# Exploring an antibody interface with janus-B

The target is sex-regulated protein janus-B from *Rhipicephalus microplus*.

Target sequence: MSECSSLESIPEVKLDNGRFKYVLIKVHDKTDPNRSKLLVRGSASATYHADIYEREMSKIESNSDFETECLGGGRIIHNPDCGEIKVFGYSQGYGQADHSKAVEILKRNFPDYKSITWSNEGY

Starting antibody Fv, numbered sequentially along its heavy (H:) and light (L:) chains: VH: QVQLVQSGAEVKKPGSSVKVSCKASGGTVSKYAISWVRQAPGQGLEWMGGIIFKFGVTNYAQKFQGRVTITADESTSTAYMELSSLRSEDTAVYYCARNDTFSGYLYLKVWGQGTTVTVSS VL: QSVLTQPPSVSEAPRQRVTISCSGSSSIIRNGLPNWYQQLPGKAPKLLIYYKHRRASGVSDRFSGSKSGTSASLAISGLQSEDEADYYCAAFDFSLEEYVFGGGTQLTVL

Folding the sequences together gives this model.
């Protein structure tokens, strides 16, 4: 019996500290077309945006009820000591994520941060 | 629903340039990437480069770097590919193509009809 | 020589199944999410499969895609004479920052 990994149990955010690439991922619940979830995933160890997405896709789609889509990428600067996150840039392959949606998610997950901002400029 | 319509066939002399247009009709183009792909007679498909419309950012395949210029005009929903210093081996069909909703190059869903460019003396 | 390697040709009898392979580095196959295109004689390419296994709108369920490790595959079941075409795999290579096509595979239905 597979783990009852509901859509709700998938963390919305996984980030490192510092400056790194990020992707915005949509998870589709194949058993209910009205259920989906957006994820923010950033990793300082990733060389390419694809490294982040492929890793998350492999993990999430191991549950056959889920399918994912990369909605674009960019870069994040995450300074937890100052309570600051900046979201910007784009991915050449996946395109530019809707950074405003990423910031909405980040504000929910870091409610005590002083500054969570985005820009469509930069790389 | 969205169609890509390209300019007509061209016959060019070696050493000259060609500029092919690709107009999007029946849809919105503001955040799409447009790619240019060519195919010489009897040969495979070759990605030449593209432009991300929203950013005005271009990418060129290494093979064509320095000879290809890709531009876009948002007001007319038209992308252009200009290939300079033409040689006989540049004789090919030139296609424009794009994905539907991404601003990147992940896949090419909509294709133009192709523009035959013949380079002959 | 292409970063993505395909057999130059494959053939199979009508109503049978054929598989077309596409080999490349782990980075382009795994990370680039290979796509498949059909090109009928004299026509522009047509997207068949994207995101490794998603079928484009209007494409028959006789066409399916898969990937594993450093390889991707297109399978065509119930072969018909109208499936005779060239088939290309392609993917975005994140290291080169280029979209890359395989060399193409000519399918003959005998």
């Amino acid at each position: 019996m597979s783990e009852c990994s509901s859509l709700e149990s998938i963390p919305e955010v996984k980030l490192d500290n510092g400056r790194f690439k990020y992707v915005l991922i949509k998870v589709h619940d194949k058993t209910d077309p009205n259920r989906s979830k957006l994820l923010v995933r950033g990793s300082a160890s990733a060389t390419y945006h694809a490294d982040i997405y492929e890793r998350e896709m492999s993990k999430i789609e191991s549950n056959s009820d889920f399918e994912t889509e990369c909605l674009g990428g960019g870069r994040i600067i995450h300074n937890p000591d100052c309570g600051e996150i900046k979201v910007f840039g784009y991915s050449q392959g996946y395109g530019q994520a809707d950074h405003s949606k990423a910031v909405e998610i980040l504000k929910r997950n870091f409610p005590d941060y002083k500054s969570i901002t985005w820009s469509n400029e930069g790389y | 629903q969205v169609q890509l319509v390209q300019s007509g066939a061209e016959v060019k002399k070696p050493g000259s340039s060609v500029k092919v247009s690709c107009k999007a009709s029946g849809g919105t183009v503001s955040k799409y990437a447009i790619s240019w792909v060519r195919q010489a007679p009897g040969q495979g498909l070759e990605w030449m480069g593209g432009i991300i419309f929203k950013f005005g950012v271009t990418n060129y395949a290494q093979k064509f770097q320095g000879r290809v210029t890709i531009t876009a005009d948002e007001s007319t929903s038209t992308a252009y590919m200009e290939l300079s210093s033409l040689r006989s081996e540049d004789t090919a069909v030139y296609y424009c193509a794009r994905n539907d909703t991404f601003s990147g190059y992940l896949y090419l869903k909509v294709w133009g009809q192709g523009t035959t460019v013949t380079v002959s003396s | 020589q292409s970063v993505l390697t395909q057999p130059p040709s494959v053939s199979e009898a009508p109503r049978q199944r054929v598989t077309i392979s596409c080999s490349g580095s782990s980075s382009i196959i795994r990370n680039g999410l290979p796509n498949w295109y059909q090109q009928l004689p004299g026509k522009a390419p047509k997207l068949l499969i994207y995101y490794k296994h998603r079928r484009a709108s209007g494409v028959s369920d006789r066409f399916s895609g898969s990937k594993s490790g450093t390889s991707a595959s297109l399978a065509i079941s119930g072969l018909q004479s109208e499936d005779e075409a060239d088939y290309y795999c392609a993917a975005f290579d994140f290291s080169l920052e280029e979209y890359v096509f395989g060399g193409g595979t000519q399918l003959t239905v005998l």

All structures and binding effects here are computed, and none has been tested experimentally.

## Trial 1: H:Val57Thr + L:Lys52Gly + L:Ser95Gly

Problem: What do a threonine and two glycines do to the starting design?

Solution: Together they are predicted to strengthen binding. L:Gly52 gives up a salt bridge to target Glu61, and L:Gly95 loosens contact with target Tyr48. Meanwhile, H:Thr57 brushes target Gln92 as well as Tyr90, and L:Tyr51 gains packing against target Tyr53. That packing may outweigh the losses, but no single mutation can be credited. This variant becomes the parent sequence.

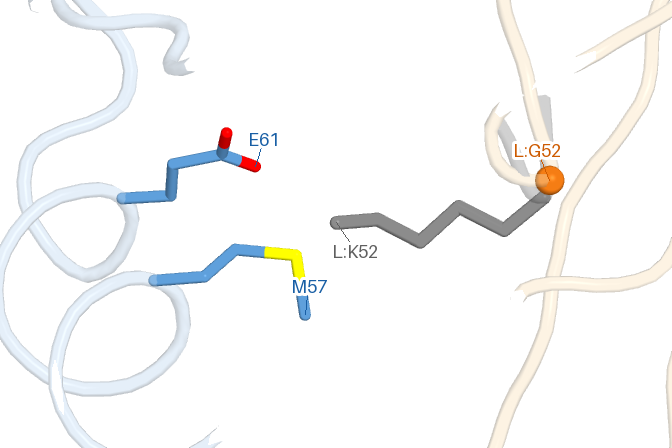
L:Lys52Gly, with the old side chain in gray, the new residue in orange, and target Met57 and Glu61 in blue. These views use one predicted model apiece and draw its polar contacts as dashes; the text counts only contacts that most of the models share.

## Trial 2: L:Glu97Asn

Problem: How does a shorter, neutral side chain fare in this CDR-L3 position?

Solution: The predicted effect is strongly negative. L:Glu97 only grazes target Gln92 and Tyr123, yet with asparagine the antibody has no reliable modeled placement. Such light contacts do not explain the loss.

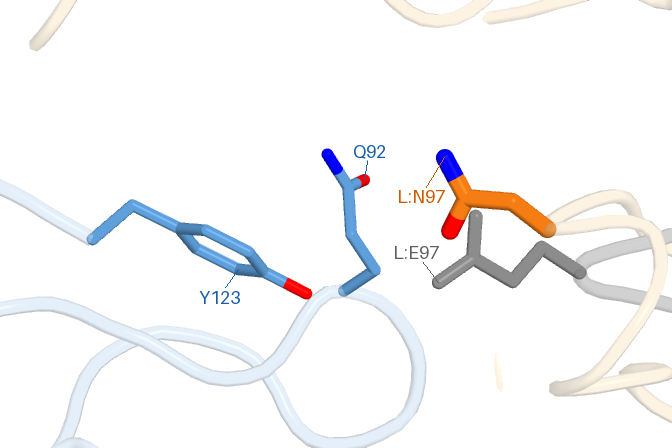
L:Glu97Asn beside target Gln92 and Tyr123.

## Trial 3: H:Tyr105Leu

Problem: What happens when leucine replaces this CDR-H3 tyrosine?

Solution: The mutation is computed to be unfavorable. Both residues form backbone-to-backbone hydrogen bonds with target Gln92 and Gly93, so those bonds cannot account for the difference. The ring may help support the loop.

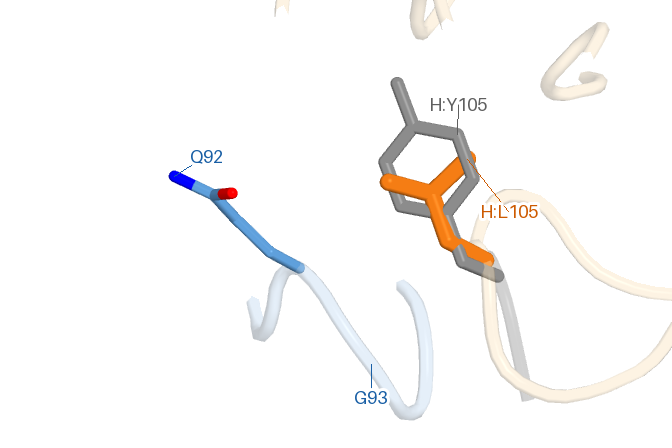
H:Tyr105Leu with target Gln92 and Gly93.

## Trial 4: H:Tyr105Ala

Problem: What does alanine do at the same position?

Solution: It is predicted to weaken binding greatly. The backbone bonds give way to a faint contact with target Gly93. H:Lys54 and H:Ser103 lose hydrogen bonds to target Gln96, and H:Phe102 loses packing against target Tyr94, although H:Thr57 settles against target Tyr90. These scattered changes suggest that the heavy-chain loops shift.

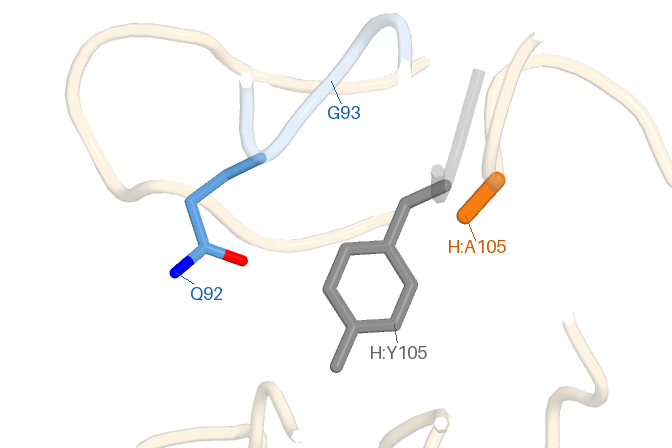
H:Tyr105Ala with target Gln92 and Gly93.

## Trial 5: H:Phe55Tyr + H:Gly104Ser + L:Asn31Ala

Problem: What comes of adding two hydroxyls and removing an amide?

Solution: The combination is predicted to destabilize the complex. H:Tyr55 loses phenylalanine's packing against target Tyr90 and Gln96, while H:Ser104 only skims target Gly93 and Tyr94. L:Ala31 gives up packing against target Ala50 and a hydrogen bond to Asp51. The H:Lys54, H:Phe102 and H:Ser103 contacts lost in trial 4 disappear again. Any of the three mutations could contribute.

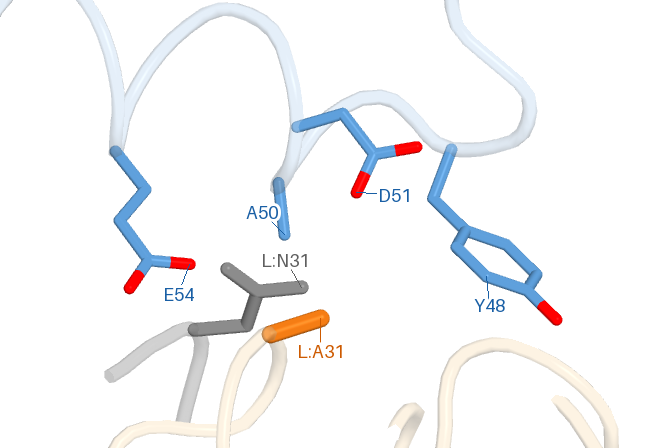
L:Asn31Ala near target Tyr48, Ala50, Asp51 and Glu54.

## Trial 6: L:Arg30Tyr + L:Tyr51His + L:Phe94Leu

Problem: How does the complex respond to a mutation in each light-chain CDR?

Solution: This set is computed to be highly unfavorable, leaving the binding arrangement uncertain. In the parent sequence, L:Arg30 forms a salt bridge with target Glu54, and L:Tyr51 lies against target Tyr53 and Glu69 while hydrogen bonding to the Cys70 backbone. L:Phe94 nestles against target Tyr48, Ala50, Gly93 and Tyr94. Losing the charge or either large ring could be costly.

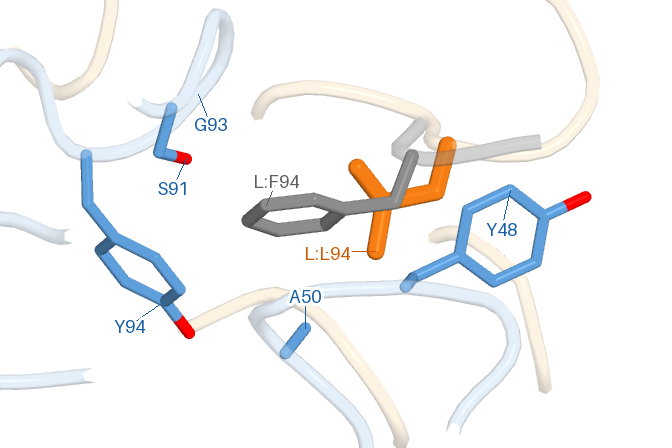
L:Phe94Leu among target Tyr48, Ala50, Gly93 and Tyr94.

## Trial 7: L:Phe94Ile

Problem: What if this phenylalanine alone changes, to isoleucine?

Solution: Binding is predicted to weaken sharply, and no dependable complex emerges. Isoleucine is still hydrophobic, so the target patch around Tyr48 and Tyr94 seems to need a broad, flat ring.

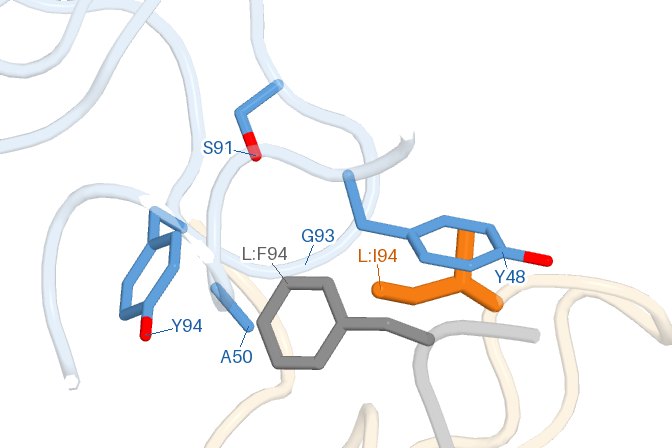
L:Phe94Ile among target Tyr48, Ala50, Gly93 and Tyr94.

## Trial 8: L:Asn31Asp + L:Tyr51Phe + L:Arg54Leu

Problem: What follows from one new acid and two less polar side chains?

Solution: The predicted effect is severely negative, with no trustworthy bound structure. Leucine cannot reproduce the L:Arg54 salt bridges to target Glu67 and Glu69. L:Phe51 lacks the hydroxyl that probably bonds to target Cys70, and L:Asp31 would sit near target Asp51 and Glu54. A charge mismatch with this acidic surface is plausible, though the causes cannot be separated.

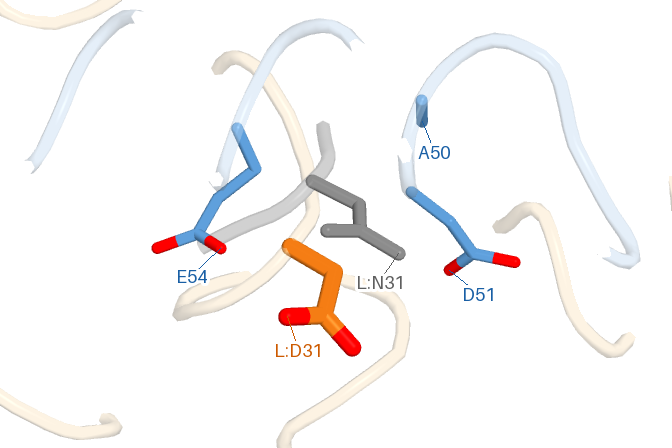
L:Asn31Asp overlaid on the parent's pose, near target Ala50, Asp51 and Glu54.

## Trial 9: H:Gly104Glu + L:Tyr51Asn + L:Phe94Val

Problem: What results from enlarging a glycine while shrinking two aromatics?

Solution: These mutations are predicted to destabilize the complex greatly, and its geometry is unresolved. H:Gly104 lies along the target loop from Gln92 to Gly95, where glutamate may not fit. The other mutations remove rings that rest against target Tyr53 and Tyr48, so the damage may be shared.

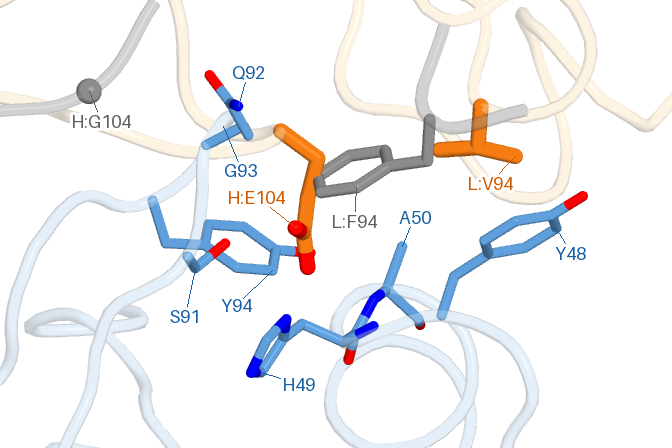
H:Gly104Glu + L:Phe94Val overlaid on the parent's pose, with target Tyr48, Ala50, Gln92, Gly93 and Tyr94.

## Trial 10: L:Glu97Gln

Problem: How does glutamine compare with the similarly sized glutamate?

Solution: It is computed to be very unfavorable, and the antibody cannot be placed reliably. Glutamine keeps the length but drops the charge, suggesting that the carboxylate matters, although no salt bridge to the target explains why.

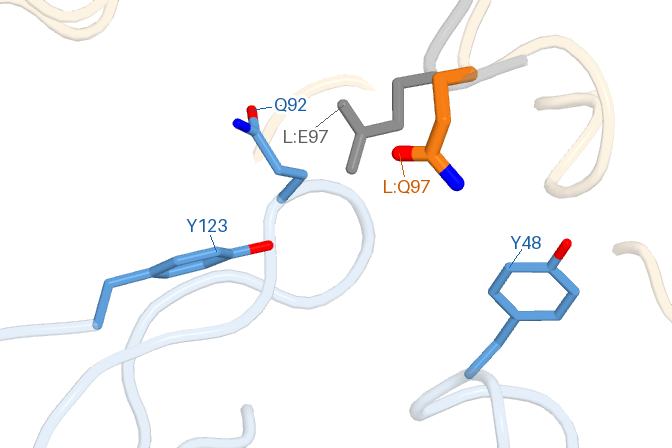
L:Glu97Gln overlaid on the parent's pose, near target Tyr48, Gln92 and Tyr123.

## Trial 11: H:Thr57Ser + L:Phe92Ile + L:Glu97Thr

Problem: What do three smaller side chains do around target Gln92?

Solution: Their predicted effect is strongly negative, with no convincing binding mode. L:Ile92 lacks the ring that covers target Gln92 and Gly93, while H:Ser57 trims a lightly contacting residue. Given trials 2 and 10, losing L:Glu97 could be enough by itself.

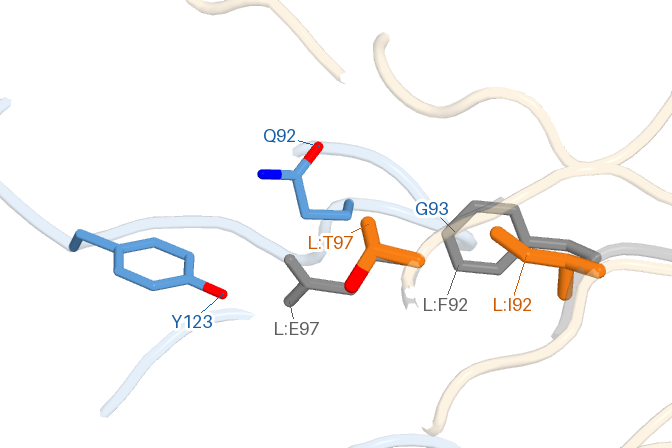
L:Phe92Ile + L:Glu97Thr overlaid on the parent's pose, with target Gln92, Gly93 and Tyr123.

## Trial 12: L:Asn31Leu

Problem: What happens when leucine replaces this CDR-L1 asparagine?

Solution: The mutation is predicted to stabilize the complex. Leucine gives up the hydrogen bond to target Asp51 but packs across Ala50, Asp51 and Glu54 on the target helix. Even acidic residues offer nonpolar carbon surface, and covering it may be worth more than the bond.

Elsewhere, H:Phe55 trades target Tyr90 for Asn120, and H:Thr57 takes up packing against Tyr90. Hydrogen bonds from H:Lys54 to target Gln96 and H:Tyr105 to target Gln92 are lost. This variant becomes the parent sequence.

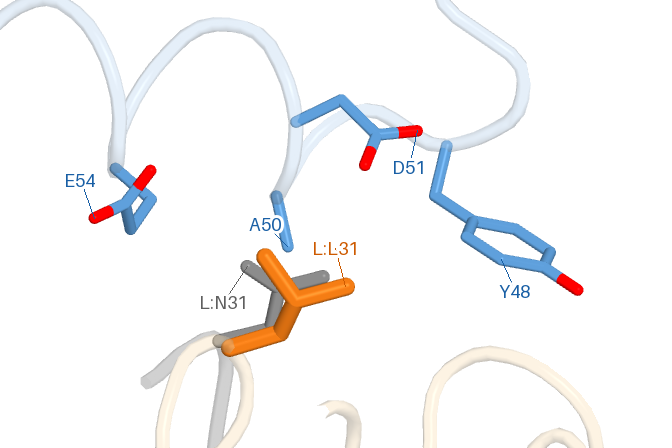
L:Asn31Leu near target Tyr48, Ala50, Asp51 and Glu54.

## Trial 13: H:Tyr105Ser

Problem: How does a small polar residue fare in place of this tyrosine?

Solution: Serine is predicted to weaken binding. The backbone bond to target Gly93 survives, but hydrogen bonds from H:Asn59 to target Gln92 and H:Ser103 to target Gln96 vanish. Tyrosine again appears to help position other residues.

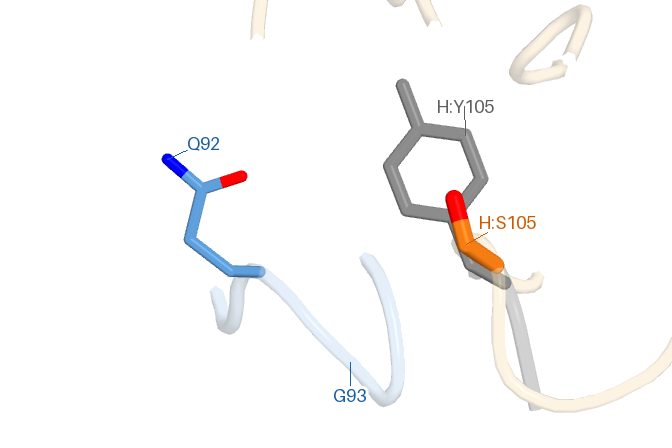
H:Tyr105Ser with target Gln92 and Gly93.

## Trial 14: L:Glu97Trp

Problem: What does a large aromatic do in place of this glutamate?

Solution: Tryptophan is computed to be highly unfavorable and yields no well-defined complex. Extra bulk near target Gln92 and Tyr123 apparently cannot replace the negative charge, which every substitution tried here removes.

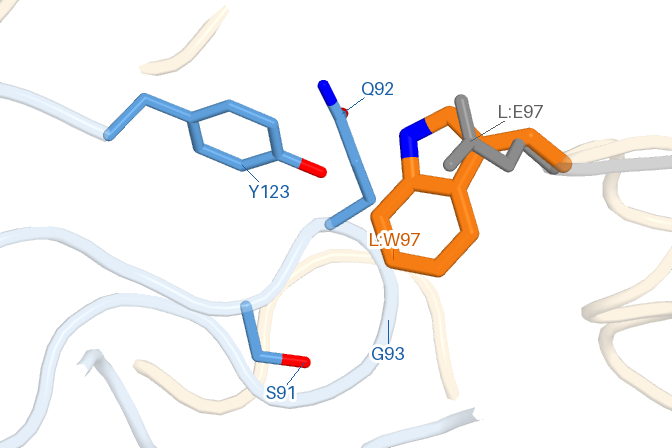
L:Glu97Trp overlaid on the parent's pose, near target Ser91, Gln92, Gly93 and Tyr123.

## Trial 15: L:Arg54Val

Problem: What changes when this CDR-L2 arginine becomes valine?

Solution: Binding is predicted to weaken greatly. In the current parent sequence, arginine forms salt bridges with target Glu61 and Glu67 and a hydrogen bond to the Thr68 backbone. Valine, probably lacking both the reach and the charge, makes no lasting contact. L:Leu31 and L:Leu33 also lose packing against target Asp51 and Met57. H:Ile52 replaces H:Thr57 against target Tyr90, and H:Tyr105 re-engages target Gln92, without making up the loss.

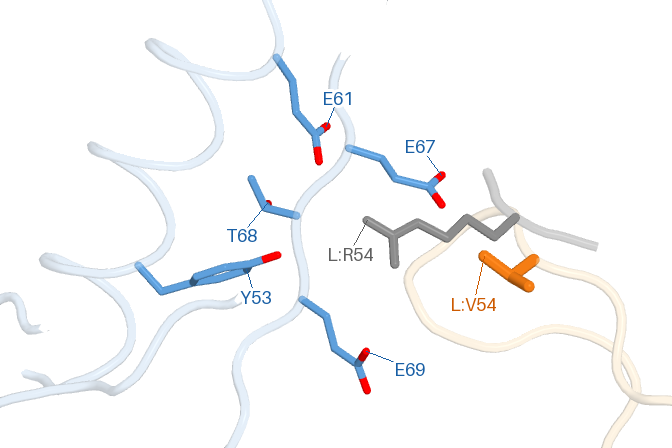
L:Arg54Val with target Tyr53, Glu61, Glu67, Thr68 and Glu69.

## The final design: H:Val57Thr + L:Asn31Leu + L:Lys52Gly + L:Ser95Gly

The best design carries the mutations from trials 1 and 12, which together are predicted to strengthen binding greatly over the start.

Final sequence: VH: QVQLVQSGAEVKKPGSSVKVSCKASGGTVSKYAISWVRQAPGQGLEWMGGIIFKFGTTNYAQKFQGRVTITADESTSTAYMELSSLRSEDTAVYYCARNDTFSGYLYLKVWGQGTTVTVSS VL: QSVLTQPPSVSEAPRQRVTISCSGSSSIIRLGLPNWYQQLPGKAPKLLIYYGHRRASGVSDRFSGSKSGTSASLAISGLQSEDEADYYCAAFDFGLEEYVFGGGTQLTVL

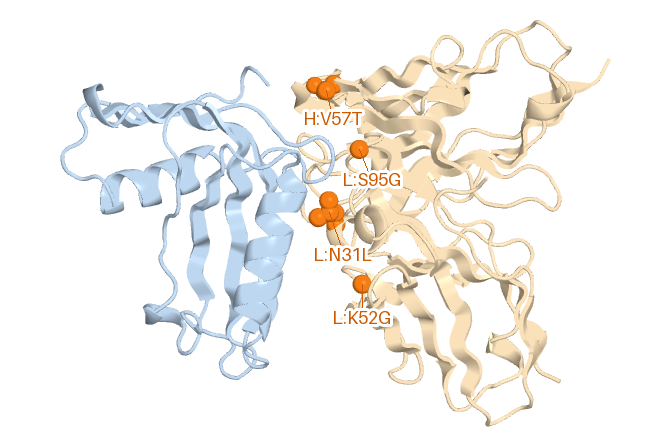
The final complex, with the target in pale blue, the antibody in pale orange and the mutated side chains as orange spheres.

## What janus-B wants from a binder

Along the target's acidic surface, the predictions favor a long, positive side chain at L:Arg54 and nonpolar packing at L:Leu31. They also favor an aromatic ring at L:Phe94, against target Tyr48 and Tyr94. The L:Arg30 salt bridge and the L:Tyr51 and L:Phe92 rings look worth keeping, though they are mutated only in combinations.

Around target Gln92 to Gln96, the modeled interface relies on hydrogen bonds from H:Asn59, H:Ser103 and H:Tyr105, with hydrophobic packing from H:Phe55, H:Phe102 and H:Leu106. The predictions favor keeping H:Tyr105 and L:Glu97 even though their side chains make little target contact. They argue against neutralizing L:Arg54 or L:Glu97, and against exchanging the rings of L:Phe94 or H:Tyr105 for smaller side chains.